Minibinder design against a Glomus cerebriforme PABC domain-containing protein

A tyrosine touched by several binder side chains at once is the landmark of this helical site on the PABC domain-containing protein of Glomus cerebriforme. The starting design is a 70-residue minibinder with two helices. Every structure and every effect on binding described here is computed rather than measured.

Target sequence: MTLSPKERSLCLFNEQYLNKKIIEADAALKFANTEQYKEIEKFMETLKNKPLNEQKQKLGDRLFPKIKNLGLKSATASKVTIKLLDTDDLYELAYSMDDKEKLQQMVIAATKVIQSKLKV

Starting binder: MSIHYRKFLIKNILEAGVEYAREIEKQMIEDLKEDGIENPEKAKEIYENYKNQMAELRKVVEKLIKRILQ

Folding the sequences together gives this model.
């Protein structure tokens, strides 16, 4: 192997990145065996044949308390909840809302969009 | 595991795979610029390392997708 110290460091980083992704995927597969996952599936099944606006309302009722528990005031949490529900993939939102880190990222992004519309 | 969750996991894996593939390519280009100019043996080693990293990525992504579809 004729790699420089810099090249060897980058190769080690790439191996660590791949291993991290494998571990994350394994954890995501194991999540499918949890009661938390099963409850999400049961809930989404109750929405399956309802009009889209009713599906969003029901999902929003679950999402709002979780967003507020991140420390947002009620008015801001309501605006963020409405923004997140503006999506074509409610299942993705349902799987993401119980992942605290993922939810925080989504809330930060939505808050930035909402604030970009405000003057002062 | 529902079809909706399988699709969610596959989407996440494919997006991560594309992002990592871009980083591998960027790494190769930077290495060629730094060490590969007027050094054909080093340039060949850098390109072969890139090819090996891409092959490993493809194997990992394929394995994970197969597990999800199982």
């Amino acid at each position: 192997m004729t790699l420089s110290p810099k090249e060897r460091s980058l190769c080690l980083f790439n191996e660590q990145y791949l291993n991290k992704k494998i571990i994350e995927a394994d954890a995501a597969l194991k999540f499918a065996n949890t009661e938390q996952y099963k409850e999400i599936e049961k809930f989404m099944e109750t929405l399956k044949n309802k009009p889209l606006n009713e599906q969003k309302q029901k999902l929003g009722d679950r999402l709002f308390p979780k967003i507020k528990n991140l420390g947002l005031k009620s008015a801001t949490a309501s605006k963020v909840t409405i923004k997140l529900l503006d999506t074509d993939d409610l299942y993705e939102l349902a799987y993401s809302m119980d992942d605290k880190e993922k939810l925080q990222q989504m809330v930060i992004a939505a808050t930035k969009v909402i604030q970009s519309k405000l003057k002062v | 595991m529902s079809i909706h969750y399988r699709k969610f996991l596959i989407k996440n894996i494919l997006e991560a795979g594309v992002e990592y593939a871009r980083e591998i390519e960027k790494q190769m280009i930077e290495d060629l610029k730094e060490d590969g100019i007027e050094n054909p043996e080093k340039a060949k080693e850098i390109y072969e390392n890139y090819k090996n990293q891409m092959a490993e990525l493809r194997k990992v992504v394929e394995k994970l997708i197969k597990r999800i579809l199982q």

The landmark is target Tyr95, which meets binder Ser2, His4, Tyr5 and Phe8. From there the binder's first helix runs past target Tyr17, Asn14 and Leu10 to Lys6, and its second helix returns along target Leu18, Ile22 and Ala25. Each trial mutates the template, meaning the best design so far, and is compared with it.

Trial 1. Q27Y leaves predicted affinity about the same. Binder Gln27, in the first helix, rests against target Leu10 and hydrogen-bonds to Asn14. Tyrosine keeps the Leu10 contact but gives up the bond. New contacts elsewhere, including binder Tyr20 against target Phe13, may offset that loss. The mutation is not kept.

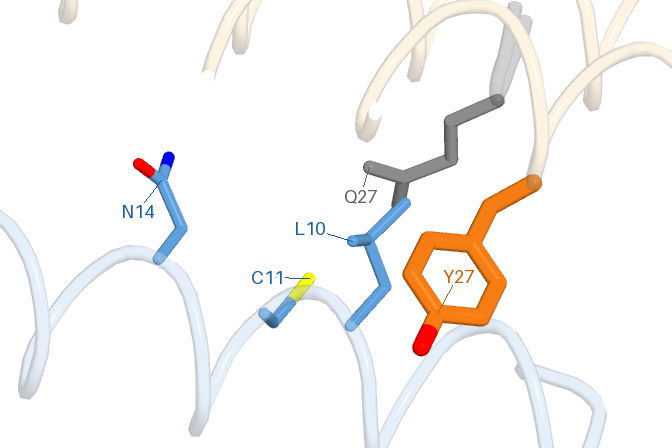
Q27Y beside target Leu10, Cys11 and Asn14, with the old side chain gray, the new one orange and target residues blue. Here and below, any dashes link polar atoms that lie close in one sampled model; the discussion ignores those that don't recur across predictions.

Trial 2. Y20N is predicted to be harmless, though no improvement. Binder Tyr20, midway along the first helix, lies against target Asn14, Tyr17 and Leu18 and bonds to the Asn14 backbone. The smaller asparagine reaches only Tyr17, which suggests that the ring's other contacts add little in this template. Tyrosine stays.

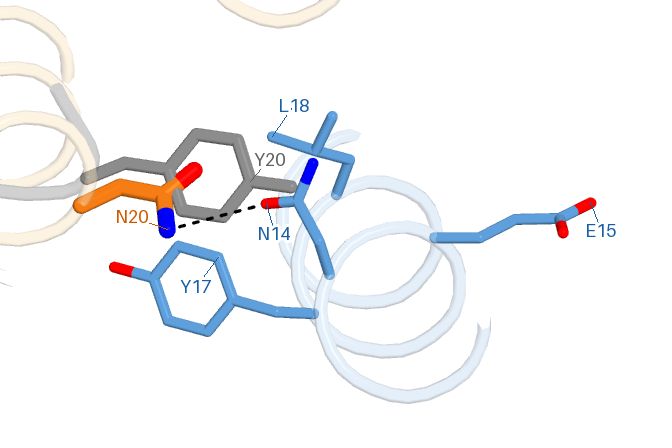
Y20N with target Asn14, Glu15, Tyr17 and Leu18.

Trial 3. With S2L and E34Y, predicted affinity decreases sharply. Binder Ser2, in the N-terminal loop, hydrogen-bonds to target Glu41 and Tyr95 and, through its backbone, to Tyr37. At the far end of the first helix, binder Glu34 forms a salt bridge with target Lys6. The pair removes a hydroxyl and a charge, but the variant cannot be placed reliably on the target, and neither loss can be singled out.

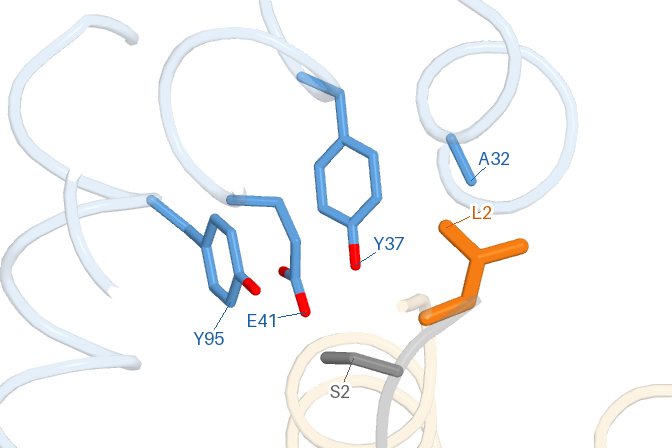
S2L among target Ala32, Tyr37, Glu41 and Tyr95.

Trial 4. H4F is predicted to be harmful. Early in the first helix, histidine and phenylalanine both lie against target Tyr91 and Tyr95, so the local contacts do not explain the decrease. The smaller, polar ring may suit these tyrosines better. Farther away, binder Tyr20 loses its bond to the target Asn14 backbone.

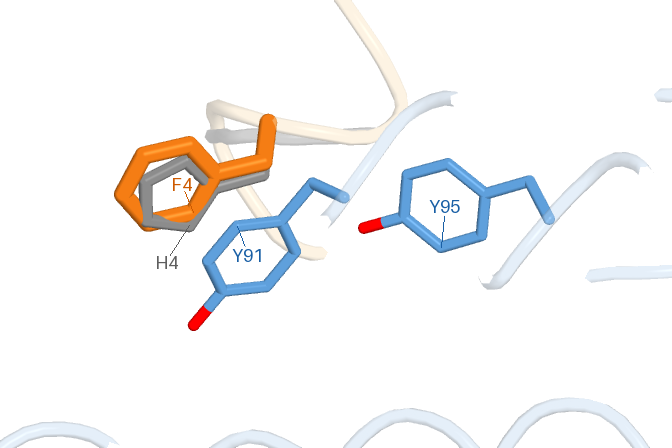
H4F next to target Tyr91 and Tyr95.

Trial 5. A16D increases predicted affinity. Binder Ala16, in the first helix, only grazes target Tyr17 and Lys21. Aspartate settles against Lys21 and forms a salt bridge with it, which probably outweighs repulsion from nearby target Glu24. Elsewhere, binder Leu64 gains contact with target Ile22, and binder Tyr20 loses its bond to the target Asn14 backbone. This variant becomes the template.

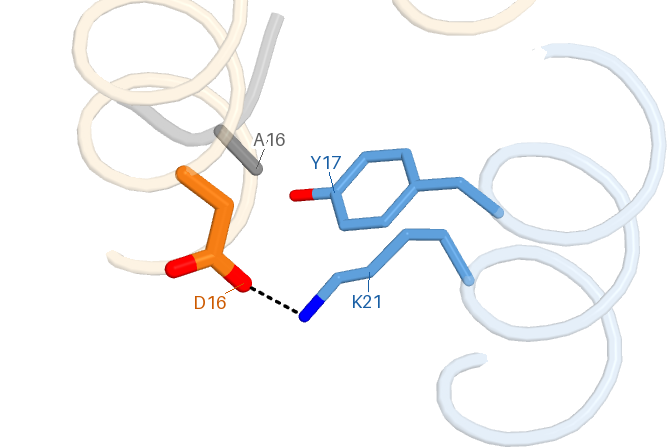
A16D with target Tyr17 and Lys21.

Trial 6. E34Q and Q53R together are predicted to be very harmful. Neutral glutamine at binder position 34 loses the salt bridge to target Lys6 and hardly reaches it. In the second helix, binder Arg53 presses against target Asn14, which Gln53 only brushes, while binder Tyr5 and Val60 lose contact with target Ala28 and Ile22, respectively. The missing charge pair, the bulkier arginine or both could be responsible.

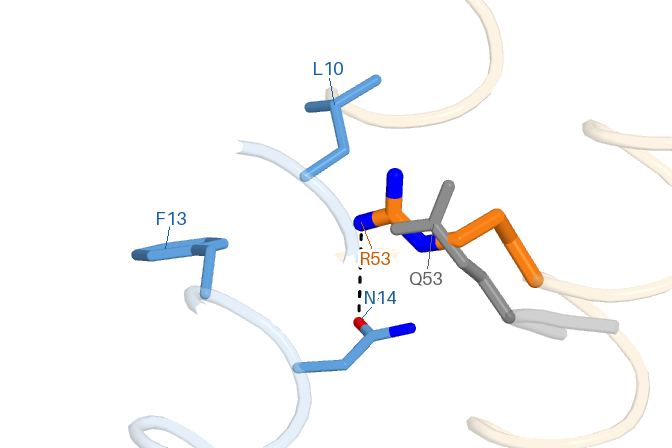
Q53R near target Leu10, Phe13 and Asn14.

Trial 7. Combining M1Y with L64Y greatly decreases predicted affinity. In the template, binder Met1 covers target Leu29 and Ala32, and binder Leu64, late in the second helix, fits against target Ile22 and Ala25. Tyrosines may be too bulky for these aliphatic patches, although there is no trustworthy model of the complex to confirm it.

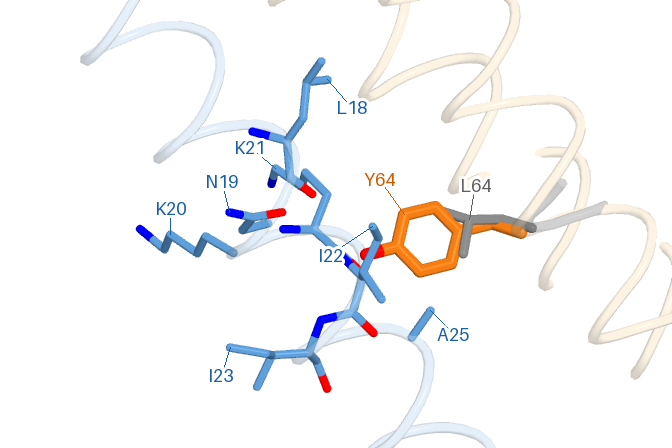
L64Y, with the variant laid onto the earlier design's pose, beside target Leu18, Asn19, Lys20, Lys21, Ile22, Ile23 and Ala25.

Trial 8. H4F plus Y5M is predicted to be severely harmful. Binder Tyr5 nestles among target Ala28, Phe31, Ala32, Tyr37 and Tyr95 and hydrogen-bonds to the Ala28 backbone. Methionine offers neither its ring nor its hydroxyl. The variant's placement is uncertain, and since H4F is unfavorable alone in trial 4, the blame cannot go to Y5M only.

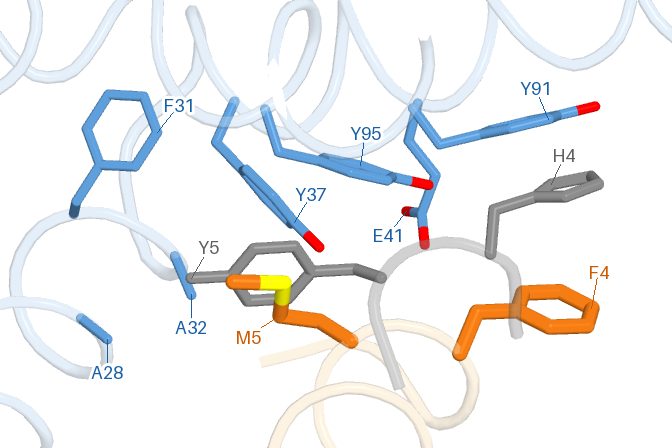
Y5M and H4F with target Ala28, Phe31, Ala32, Tyr37, Glu41, Tyr91 and Tyr95.

Trial 9. With N49L, predicted affinity decreases. Binder Asn49, in the second helix, has no lasting contact with the target, whereas leucine reaches target Glu7 and Leu10. Binder Tyr50 and Gln53 also meet that leucine, but binder Gln27 leaves it and Tyr5 parts from target Ala28. The added packing may come at the cost of the fit elsewhere.

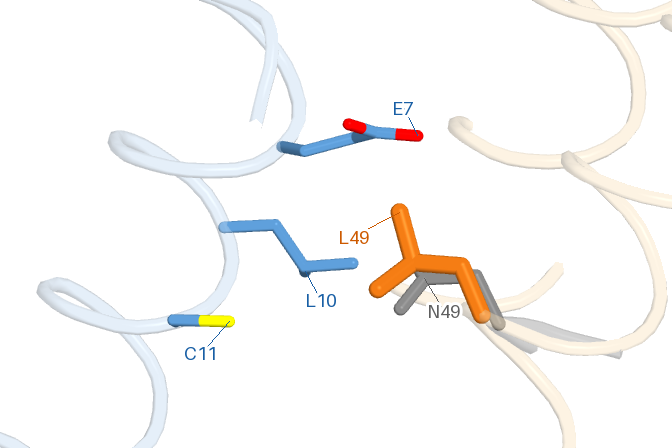
N49L, with the old binder laid onto the new pose, near target Glu7, Leu10 and Cys11.

Trial 10. Q27M makes no appreciable difference to predicted affinity. Methionine keeps glutamine's contact with target Leu10 and adds Phe13, which binder Ile24 now touches too. A nonpolar side chain suits these neighbors chemically, but the extra contacts bring no clear gain, and the template is unchanged.

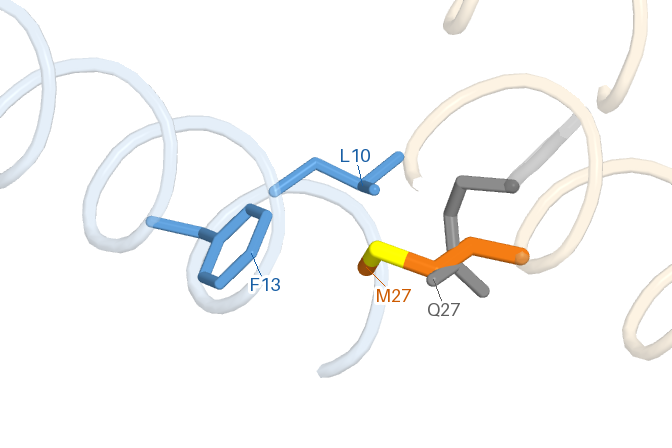
Q27M beside target Leu10 and Phe13.

Trial 11. Y20W and I24S bring a large decrease in predicted affinity. Tryptophan keeps binder Tyr20's contacts with target Asn14 and Tyr17 and adds Phe13. One turn along, binder Ser24 skims target Asn14, where Ile24 has no steady partner. These local contacts do not explain the drop. It may reflect loosening elsewhere, as binder Tyr5 loses target Ala28 and Phe31, and binder Leu64 loses target Ala25.

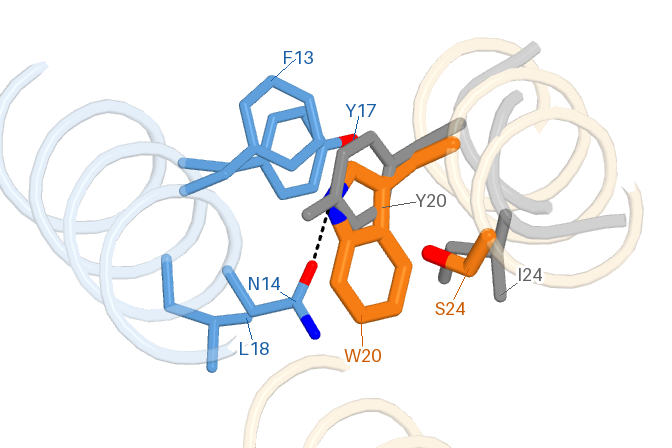
Y20W and I24S with target Phe13, Asn14, Tyr17 and Leu18.

Trial 12. The pair M1Q and Y20R is predicted to be strongly harmful. Glutamine puts a polar group where binder Met1 meets nonpolar target Leu29 and Ala32. Arginine substitutes a flexible, charged chain for the ring beside target Asn14 and Tyr17. Either could be costly, but the modelled complex is too uncertain to show new contacts.

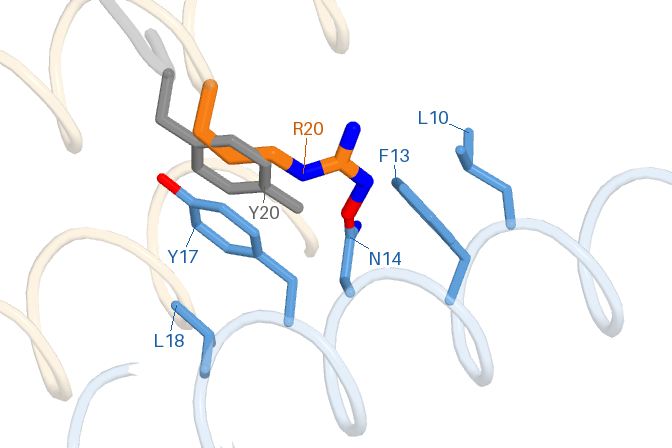
Y20R among target Leu10, Phe13, Asn14, Tyr17 and Leu18.

Trial 13. When D16E is combined with Q53S, predicted affinity decreases steeply. Binder Glu16 retains the salt bridge to target Lys21, remains close to Glu24 and adds a backbone hydrogen bond to Tyr17. Binder Ser53 gains a bond to target Asn14. However, binder Val60 and Leu64 both leave target Ile22, so lost hydrophobic packing may outweigh the new bonds.

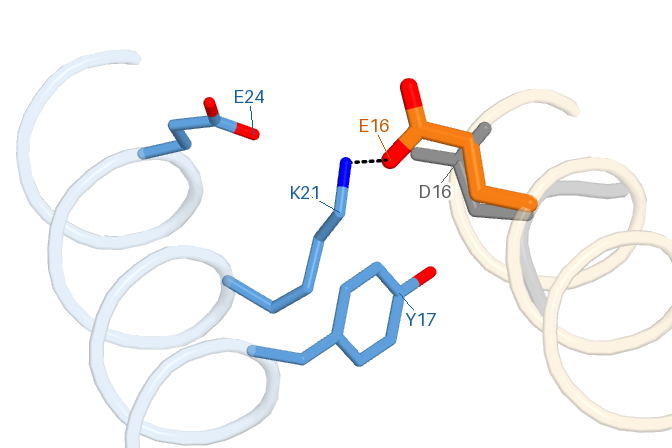
D16E with target Tyr17, Lys21 and Glu24.

Trial 14. Y5W with K42A is predicted to be very harmful. Tryptophan may be too large for binder Tyr5's pocket between target Ala28 and Tyr95. Alanine cannot make the salt bridge to target Glu7 that binder Lys42, in the second helix, forms in the starting design. No dependable binding geometry emerges, so both explanations are tentative.

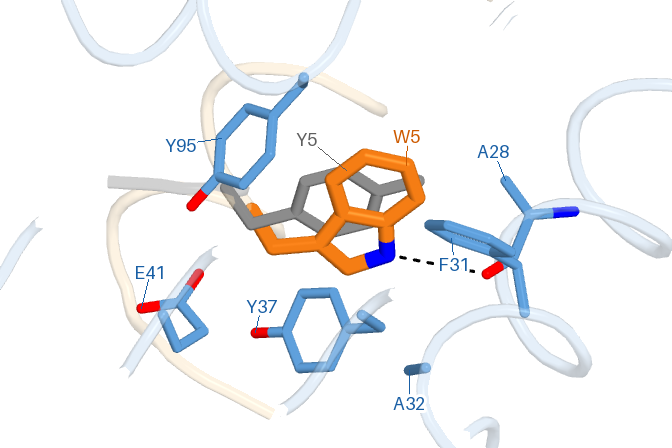
Y5W among target Ala28, Phe31, Ala32, Tyr37, Glu41 and Tyr95.

Trial 15. Y5F and V60I together decrease predicted affinity greatly. Phenylalanine lacks the hydroxyl that lets binder Tyr5 bond to the target Ala28 backbone, while isoleucine adds bulk where binder Val60 meets target Leu18 and Ile22. Although both changes are conservative, the binder no longer docks convincingly. The lost hydroxyl is a plausible cause, but it is not tested alone.

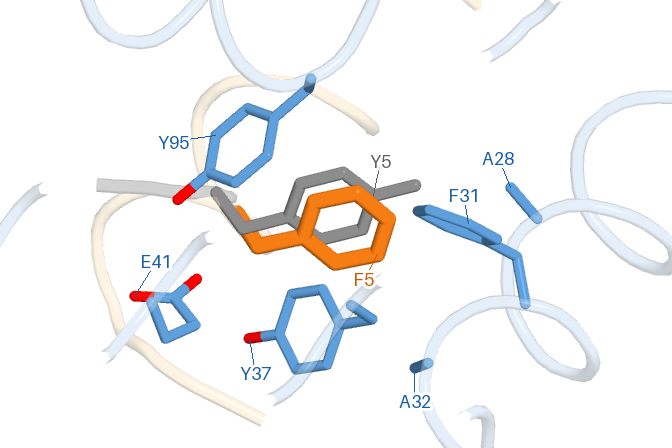
Y5F with target Ala28, Phe31, Ala32, Tyr37, Glu41 and Tyr95.

Trial 16. S2L paired with E34Q is predicted to be highly harmful. Leucine cannot reproduce binder Ser2's side-chain hydrogen bonds to target Tyr37, Glu41 and Tyr95, and glutamine lacks the charge that pairs with target Lys6. As in trial 3, changing both positions leaves the binder's placement unresolved and their separate effects unknown.

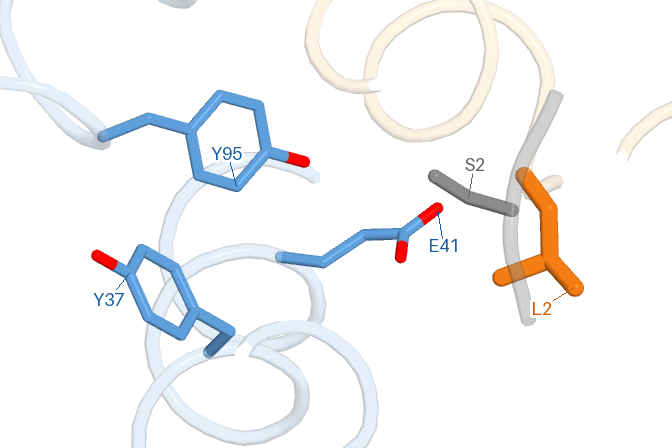
S2L beside target Tyr37, Glu41 and Tyr95.

Trial 17. With I24L and Q27M, predicted affinity increases. Binder Leu24 lightly touches target Leu10 and Asn14, where isoleucine has no steady contact, and binder position 27 trades target Leu10 for Phe13. Binder Tyr50 and Asn49 now meet target Leu10 and Glu7, respectively, and the binder Asp16 backbone bonds to target Tyr17. Q27M alone is neutral on this template, so Leu24 appears to matter, by itself or with Met27, perhaps by letting both helices settle better. Both mutations are kept.

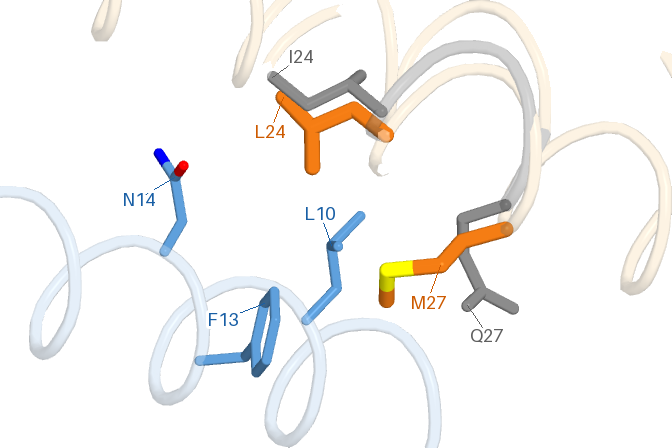
Q27M and I24L with target Leu10, Phe13 and Asn14.

The best design is that of trial 17. It carries A16D, I24L and Q27M, its modelled interface is confident, and its predicted affinity is far above that of the start.

Final binder: MSIHYRKFLIKNILEDGVEYARELEKMMIEDLKEDGIENPEKAKEIYENYKNQMAELRKVVEKLIKRILQ

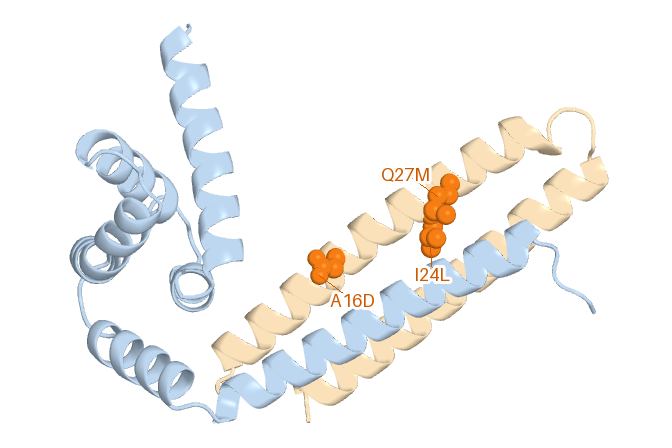
The final complex, with the target pale blue, the binder pale orange and the side chains that differ from the start as orange spheres.

Around target Tyr95, the predictions favor keeping a small hydrogen-bonding serine at binder position 2, histidine at 4, and tyrosine at 5 to fill the pocket and bond to the target Ala28 backbone. Along the first helix, they favor aspartate at 16 facing target Lys21, and leucine at 24 with methionine at 27 near target Leu10 and Phe13. They also favor retaining an acidic residue at 34 for target Lys6, nonpolar Met1 for target Leu29 and Ala32, and aliphatic Val60 and Leu64 around target Ile22.

On the binder, the predictions argue against phenylalanine at 4 and leucine at 49. Every variant altered at position 1, 2, 5, 34, 53, 60 or 64 also fares much worse, although that evidence comes only from paired mutations. Position 20 tolerates asparagine in the starting design, while pairs containing tryptophan or arginine there are disfavored. New contacts do not raise predicted affinity in any variant that also pulls binder Tyr5 from target Ala28 or the second helix from target Ile22.